How does a small protein grip a surface that offers both greasy side chains and strand edges in need of hydrogen bonds? It must cover the first and pair with the second, without burying a charge that has no partner. Here the surface belongs to an ABC transporter sequence from Bacillota, and the binder has 72 residues. All structures and binding effects are computed, and none was measured.

Target: MIQLHNLRKSYGEKTILNSIDLSVNKGETVAIIGPSGSGKSTTLRCINLLERPDSGELTIGDTTYDLKNISNKDILDIRRKTAMVFQNFSLYENKTALHNITLPLIKSRKYDKRTAEAEAIKYLQKVGLEEWKDHYPSQLSGGQQQRVGIARALALKPEVILFDE

Starting binder: MTREQLEDLAEQFKKFTIRTVPSMKEVLRRLLRLARNGHPQTVEDVLTPDRVFVMENGRLRPATEADYEAAQ

Folding the sequences together gives this model.
Amino acid sequence: MIQLHNLRKSYGEKTILNSIDLSVNKGETVAIIGPSGSGKSTTLRCINLLERPDSGELTIGDTTYDLKNISNKDILDIRRKTAMVFQNFSLYENKTALHNITLPLIKSRKYDKRTAEAEAIKYLQKVGLEEWKDHYPSQLSGGQQQRVGIARALALKPEVILFDE
Amino acid sequence: MTREQLEDLAEQFKKFTIRTVPSMKEVLRRLLRLARNGHPQTVEDVLTPDRVFVMENGRLRPATEADYEAAQ
């Protein structure tokens, strides 16, 4: 289960999130719609703490986090449980499709290089890109770049997947 | 991507997925495409939402039938 309760975020005097409440059930895909600048992306970025909310509660599984009084341990815990997929600008241009996936496996999950490459190849196969593993993002279509980003997110085995379009 | 790969990907996303979508028109376009084809043909078809919420004035509300009608 994922729950947000009373999530709040302001930039100076401008309130962007004014008590966001949301529940997501296991196996469920939930969409947030609204005009540009309405707070959709801010909501997602506050869940994985790319942006720090002012206050609120986040529940992931059986753990509830007080976002106003969050510890460094809890920040790392939330970031390990969540993964973001961004359109087009989420890949390192100087790294291949394969290495865009292995990098976080090595740095965040402490995989050795051989294990990370095997895992990354497996996820590239799942998104139909094994033959493109040694290509750079500039050599991939937008749809292929998105699929590399998806493979990277899935390889981290997150509890929560966040698509920010 | 093959149909088998897309169906496997759909299973991988059955954890907890939250996404932003530009508009209800885009949600409807994706839903109609999936219904017409009877199975996913793209990654976007895999990410078709079960529930939709509308962001208004820094708050979320569930989408209503009026939202779907206004988008048509």
């Amino acid at each position: 289960m994922i729950q947000l309760h009373n999530l709040r975020k302001s930039y100076g005097e401008k309130t962007i999130l004014n008590s966001i409440d949301l529940s997501v059930n296991k196996g469920e895909t939930v969409a947030i719609i609204g005009p540009s600048g309405s707070g959709k992306s801010t909501t997602l970025r506050c869940i994985n703490l790319l942006e720090r909310p002012d206050s609120g509660e986040l529940t992931i599984g059986d753990t509830t986090y007080d976002l106003k009084n969050i510890s460094n341990k809890d920040i790392l815990d939330i970031r390990r449980k969540t993964a973001m997929v961004f359109q087009n600008f989420s890949l390192y241009e100087n790294k291949t499709a394969l290495h865009n996936i292995t990098l976080p496996l090595i740095k965040s999950r402490k995989y050795d290089k051989r294990t990370a490459e095997a895992e990354a190849i497996k996820y590239l196969q799942k998104v139909g890109l094994e033959e493109w593993k040694d290509h750079y993002p500039s050599q991939l279509s937008g749809g292929q770049q998105q699929r590399v980003g998806i493979a990277r997110a899935l390889a981290l085995k997150p509890e929560v997947i966040l698509f920010d379009e | 991507m093959t149909r088998e790969q897309l169906e496997d990907l759909a299973e991988q996303f059955k954890k907890f997925t939250i996404r932003t979508v530009p508009s209800m028109k885009e949600v409807l376009r994706r839903l109609l495409r999936l219904a017409r084809n009877g199975h996913p043909q793209t990654v976007e078809d895999v990410l078709t939402p079960d529930r939709v919420f509308v962001m208004e004035n820094g708050r979320l509300r569930p989408a209503t039938e009026a939202d779907y009608e206004a988008a048509q």

Each mutant is made from the best design so far, the incumbent, and compared with it. All mutations are in the binder.

What does R to M at position 51 do? Predicted binding is unchanged. In the binder's second strand, R51 forms a salt bridge with target E28 and a hydrogen bond to the backbone of target S23. Methionine gives up both, but touches target V30 and keeps the backbone pairing with T29 and A31. The salt bridge seems dispensable, or the new nonpolar contact compensates. The starting design stays.

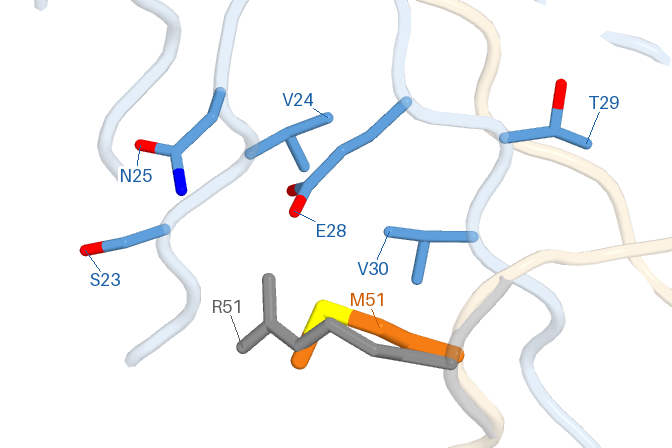
R to M at position 51 near target S23, E28 and V30, with the old side chain gray, the new one orange and target residues blue. The close-ups each come from a single predicted structure, whose polar contacts are dashed; the text goes by what most predictions agree on, which may be fewer bonds.

How does R to E at position 59, in the third strand, fare? Predicted affinity holds level. Arginine bonds to the backbone of target N18, and glutamate also finds a hydrogen bond with that residue. A neutral, polar partner can apparently suit either charge. R59 is retained.

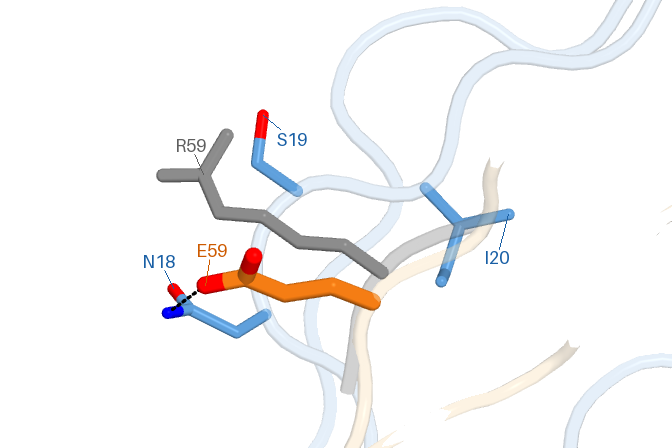
R to E at position 59, with target N18, S19 and I20.

What follows from T to K at position 17, in the first strand? There is no predicted gain or loss. Both residues pair with the backbone of target E28 and V30 and touch T29. Lysine also reaches target F163 and the backbone of G27, but binder Q5 and P49 lose contacts, perhaps offsetting this. Threonine stays.

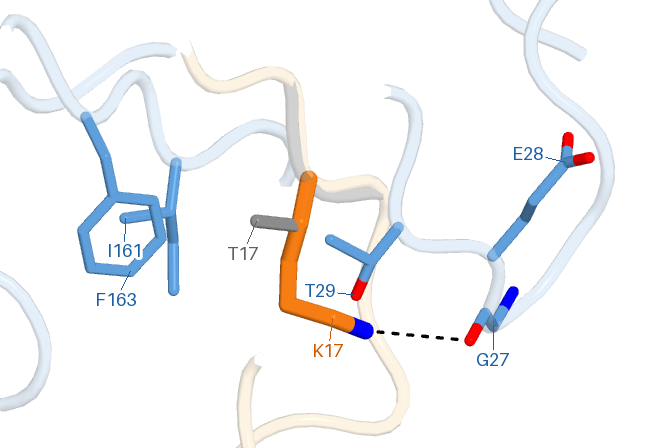
T to K at position 17, with target G27, E28, T29 and F163.

What is the effect of F to Y at position 16, just before that strand? Predicted binding is improved. F16 sits among target M1, I2, V24, N25, K26 and V160. Tyrosine keeps these neighbors and adds a hydrogen bond to the backbone of target M1, along with backbone pairing to E159. A ring with a polar tip plausibly suits a nonpolar pocket with exposed backbone at its rim. This mutant becomes the incumbent.

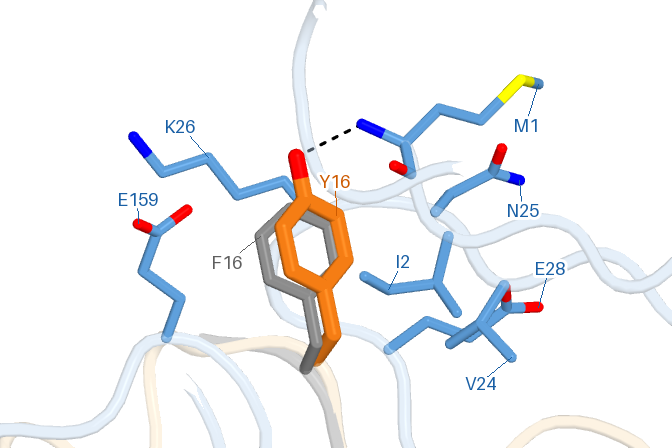
F to Y at position 16, with target M1, I2, V24 and E159.

And Y to L at position 16? Predicted binding is about the same. Leucine loses the hydrogen bonds to target M1 and E159 and the contact with K26, yet still lies against M1, I2, V24, N25 and V160. Neither ring nor hydroxyl appears essential, so the added bonds are at best a partial explanation of tyrosine's advantage over phenylalanine. Y16 remains.

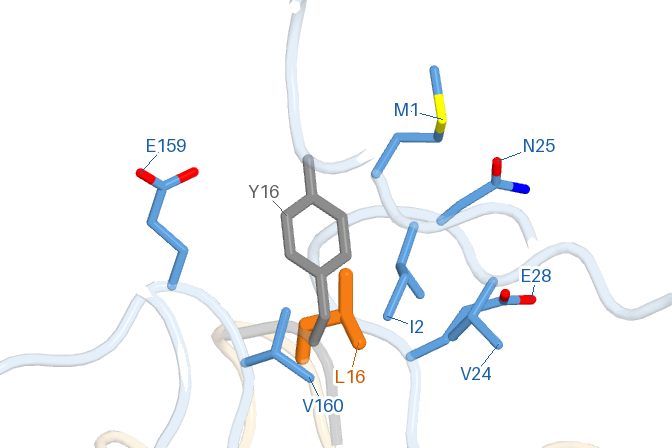
Y to L at position 16, with target M1, I2, V24 and V160.

What happens with Q to I at position 12 together with L to R at position 31? Predicted affinity rises. In the first helix, residue 12 touches target K126 and L154 before and after, and isoleucine may better match leucine and the hydrocarbon stem of lysine. Residue 31, in the second helix, has no lasting target contact in either form. Binder T20 gains a bond to the backbone of target F163, while binder D8 loses its salt bridge with target K126. Neither mutation is tested alone, so the credit cannot be divided. Both enter the incumbent.

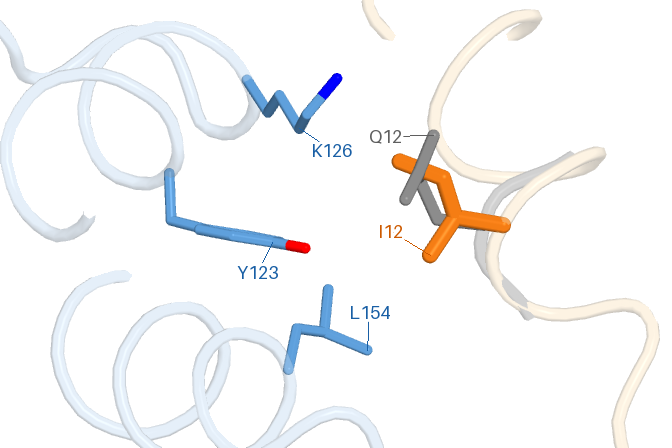
Q to I at position 12, with target Y123, K126 and L154.

How does R to V at position 19, in the first strand, turn out? It is predicted to improve binding. R19 touches target T29 and F163, forms a salt bridge with E165, and pairs with the backbone of V30 and I32. V19 instead pairs with target I161 and F163, and its side chain lies among I32, L44 and L162.

The strand appears to have slipped by one residue, which turns its side chains to the opposite face. Binder T17 now occupies the former pocket of Y16, which moves against target L154 and P158, and binder I18 takes over the pairing with target E28 and V30. Valine favors strands and tolerates burial far better than arginine, so it probably stabilizes this new alignment. V19 is carried forward.

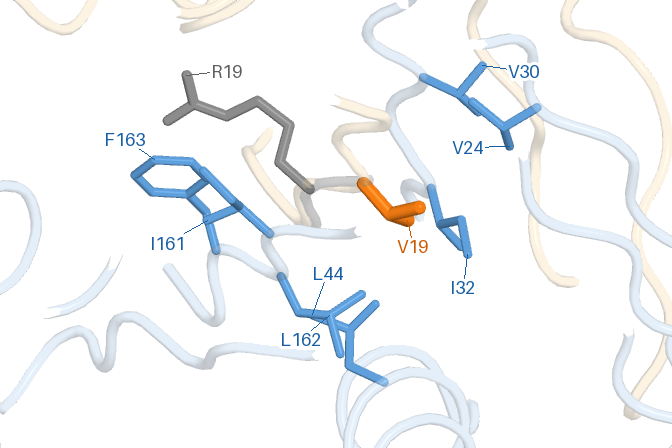
R to V at position 19, with target I32, L44, L162 and F163.

What comes of V to A at position 21 with K to E at position 25? Predicted binding is unchanged. Just past the first strand, V21 touches target K40, L44, D164 and E165, whereas alanine keeps only the backbone bond to F163. Residue 25, in the second helix, makes no persistent target contact with either charge. The contacts do not explain why the smaller side chain is tolerated. Neither mutation is kept.

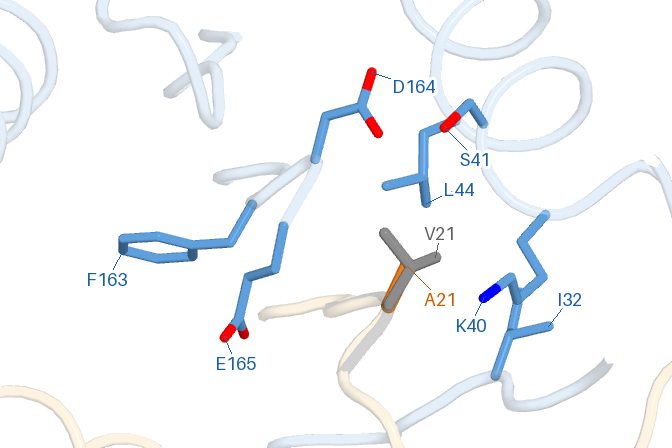
V to A at position 21, with target K40, L44, D164 and E165.

What about I to L at position 18 with F to I at position 53? Predicted affinity stays level. L18 preserves the backbone pairing and the contacts with target T29 and F163, and adds I161. In the second strand, I53 loses target L22 but holds V30 and the pairing with A31 and I33. Both remain nonpolar, which may be why little changes. The incumbent stands.

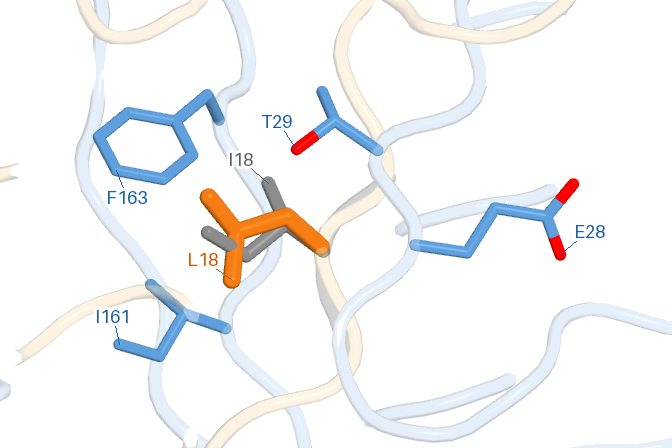
I to L at position 18, with target T29, I161 and F163.

How does K to R at position 15 compare? It is expected neither to help nor to hurt. At the end of the first helix, either side chain only grazes target K26, so exchanging one positive group for another has little to act on. K15 stays.

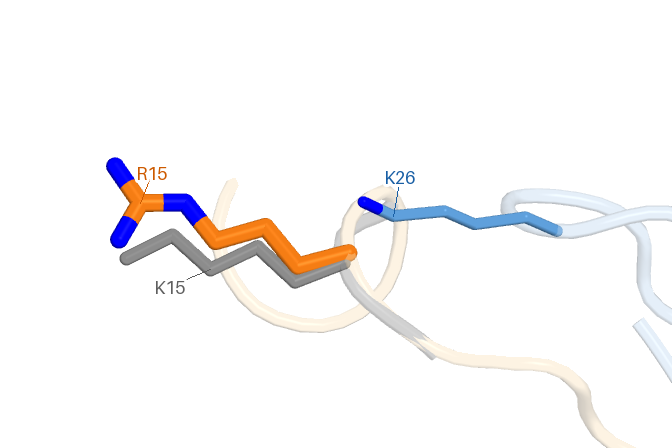
K to R at position 15, with target K26.

What do Q to V at position 5 and V to T at position 21 bring? No change in binding is predicted. Q5, in the first helix, skims target Q125, K126 and G128, while valine settles against V127 and G128 and binder M1 loses its contact with that valine. T21 still touches target K40 and L44, and adds hydrogen bonds to D164 and the backbone of F163 and E165. Such bonds may merely repay the cost of taking polar groups out of water. Both mutations are dropped.

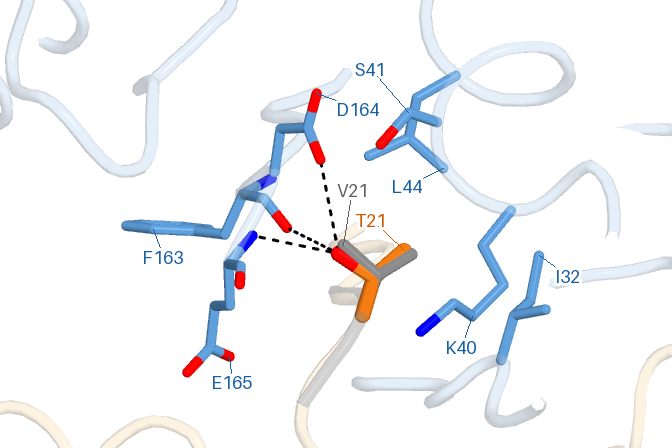
V to T at position 21, with target K40, L44, F163, D164 and E165.

What does V to I at position 19 do? Predicted binding is essentially the same. Isoleucine keeps the contacts with target I32, L44 and L162 and the same backbone pairing, and extends to V24. The pocket seems to accept either branched nonpolar residue, with no reward for the extra carbon. V19 remains.

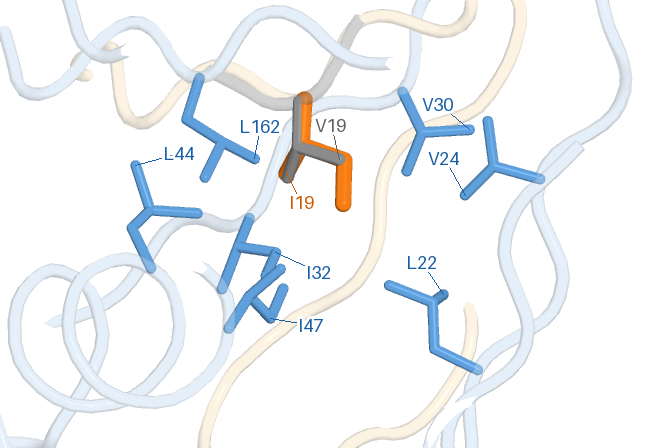
V to I at position 19, with target V24, I32, L44 and L162.

What is the result of M to H at position 24, in the second helix? Predicted affinity falls. M24 rests against target I33, and histidine touches both I33 and G34, so no lost contact accounts for this. A rigid, polar ring probably covers isoleucine less well than flexible, nonpolar methionine does. M24 is retained.

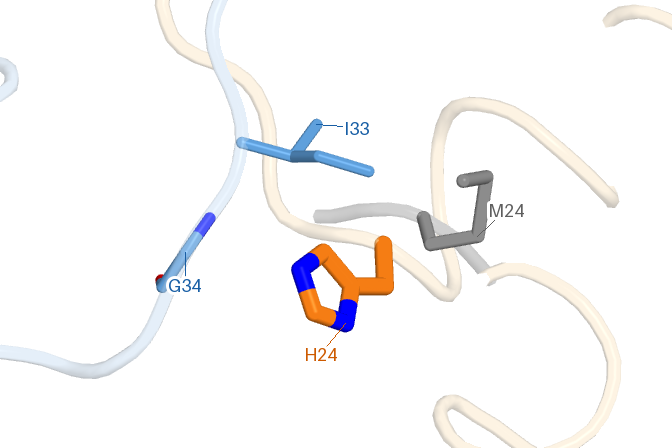
M to H at position 24, with target I33 and G34.

How do I to R at position 18 and F to L at position 53 fare together? Predicted binding is unaltered. R18 keeps the strand pairing and the contacts with target T29 and F163, adding hydrogen bonds to T29 and the backbone of G27. Its stem can apparently stand in for isoleucine while its charged tip finds polar partners. L53 loses target L22 but keeps V30 and its backbone bonds. The incumbent is unchanged.

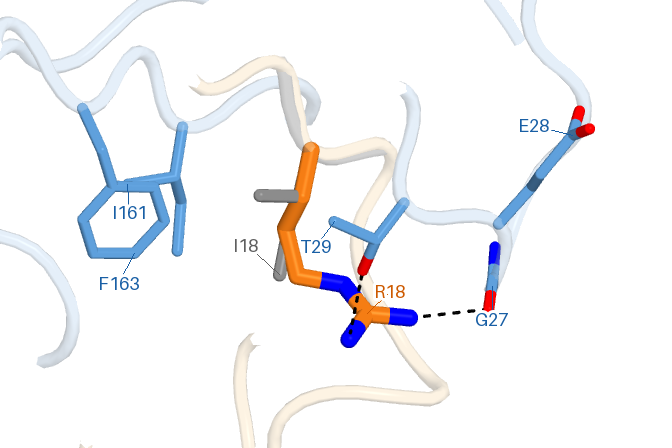
I to R at position 18, with target G27, T29 and F163.

What follows from I to V at position 18 with D to N at position 50? Again there is no predicted gain or loss. V18 makes the same contacts as isoleucine. In the loop before the second strand, N50 keeps the bonds to the backbone of target T29 but no longer touches E28. Removing a negative charge beside that glutamate brings no evident benefit in this pair, and neither mutation is adopted.

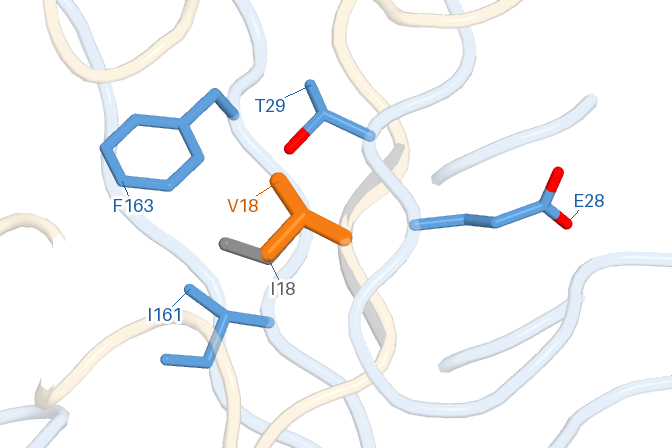
I to V at position 18, with target T29, I161 and F163.

And F to V at position 53 alone? Predicted affinity holds steady. Valine preserves the pairing with target A31 and I33, touches L22 and V30 as phenylalanine does, and picks up I32 as binder L60 loses it. Together with the isoleucine and leucine mutants, this suggests that the position needs no aromatic ring. F53 stays.

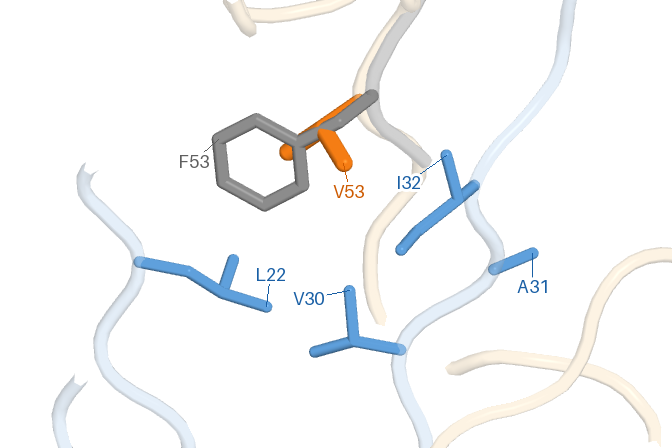
F to V at position 53, with target L22, V30 and I32.

The best design overall carries I12, Y16, V19 and R31. Its predicted binding is greatly improved over the start, and its interface is modelled with confidence.

Final binder: MTREQLEDLAEIFKKYTIVTVPSMKEVLRRRLRLARNGHPQTVEDVLTPDRVFVMENGRLRPATEADYEAAQ

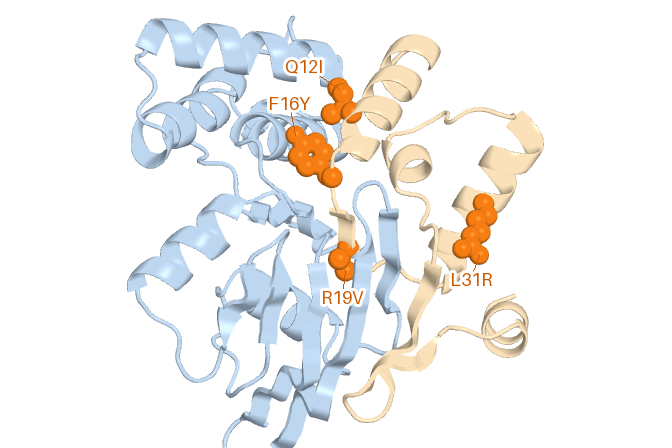
The final complex, with the target pale blue, the binder pale orange and side chains that differ from the start as orange spheres.

What, then, does this target want? The predictions favor backbone pairing backed by nonpolar side chains. Binder residues 16 to 21 run between the target's G27 to I32 and E159 to F163 segments, while residues 50 to 55 pair along target T29 to I33. Position 19 favors valine or isoleucine, facing target I32, L44 and L162, and position 24 favors methionine against target I33. Tyrosine at 16 and isoleucine at 12 cover target L154, though I12 is supported only jointly with R31. Position 53 accepts several nonpolar sizes. Binder F13, L47, M55 and L60 supply further nonpolar contacts, and R30 forms a salt bridge with target E165, but these positions are untested.

Positions 15, 18, 21 and 59 appear permissive. The predictions argue against arginine at 19 and histidine at 24, and against assuming that an extra hydrogen bond or salt bridge will strengthen binding.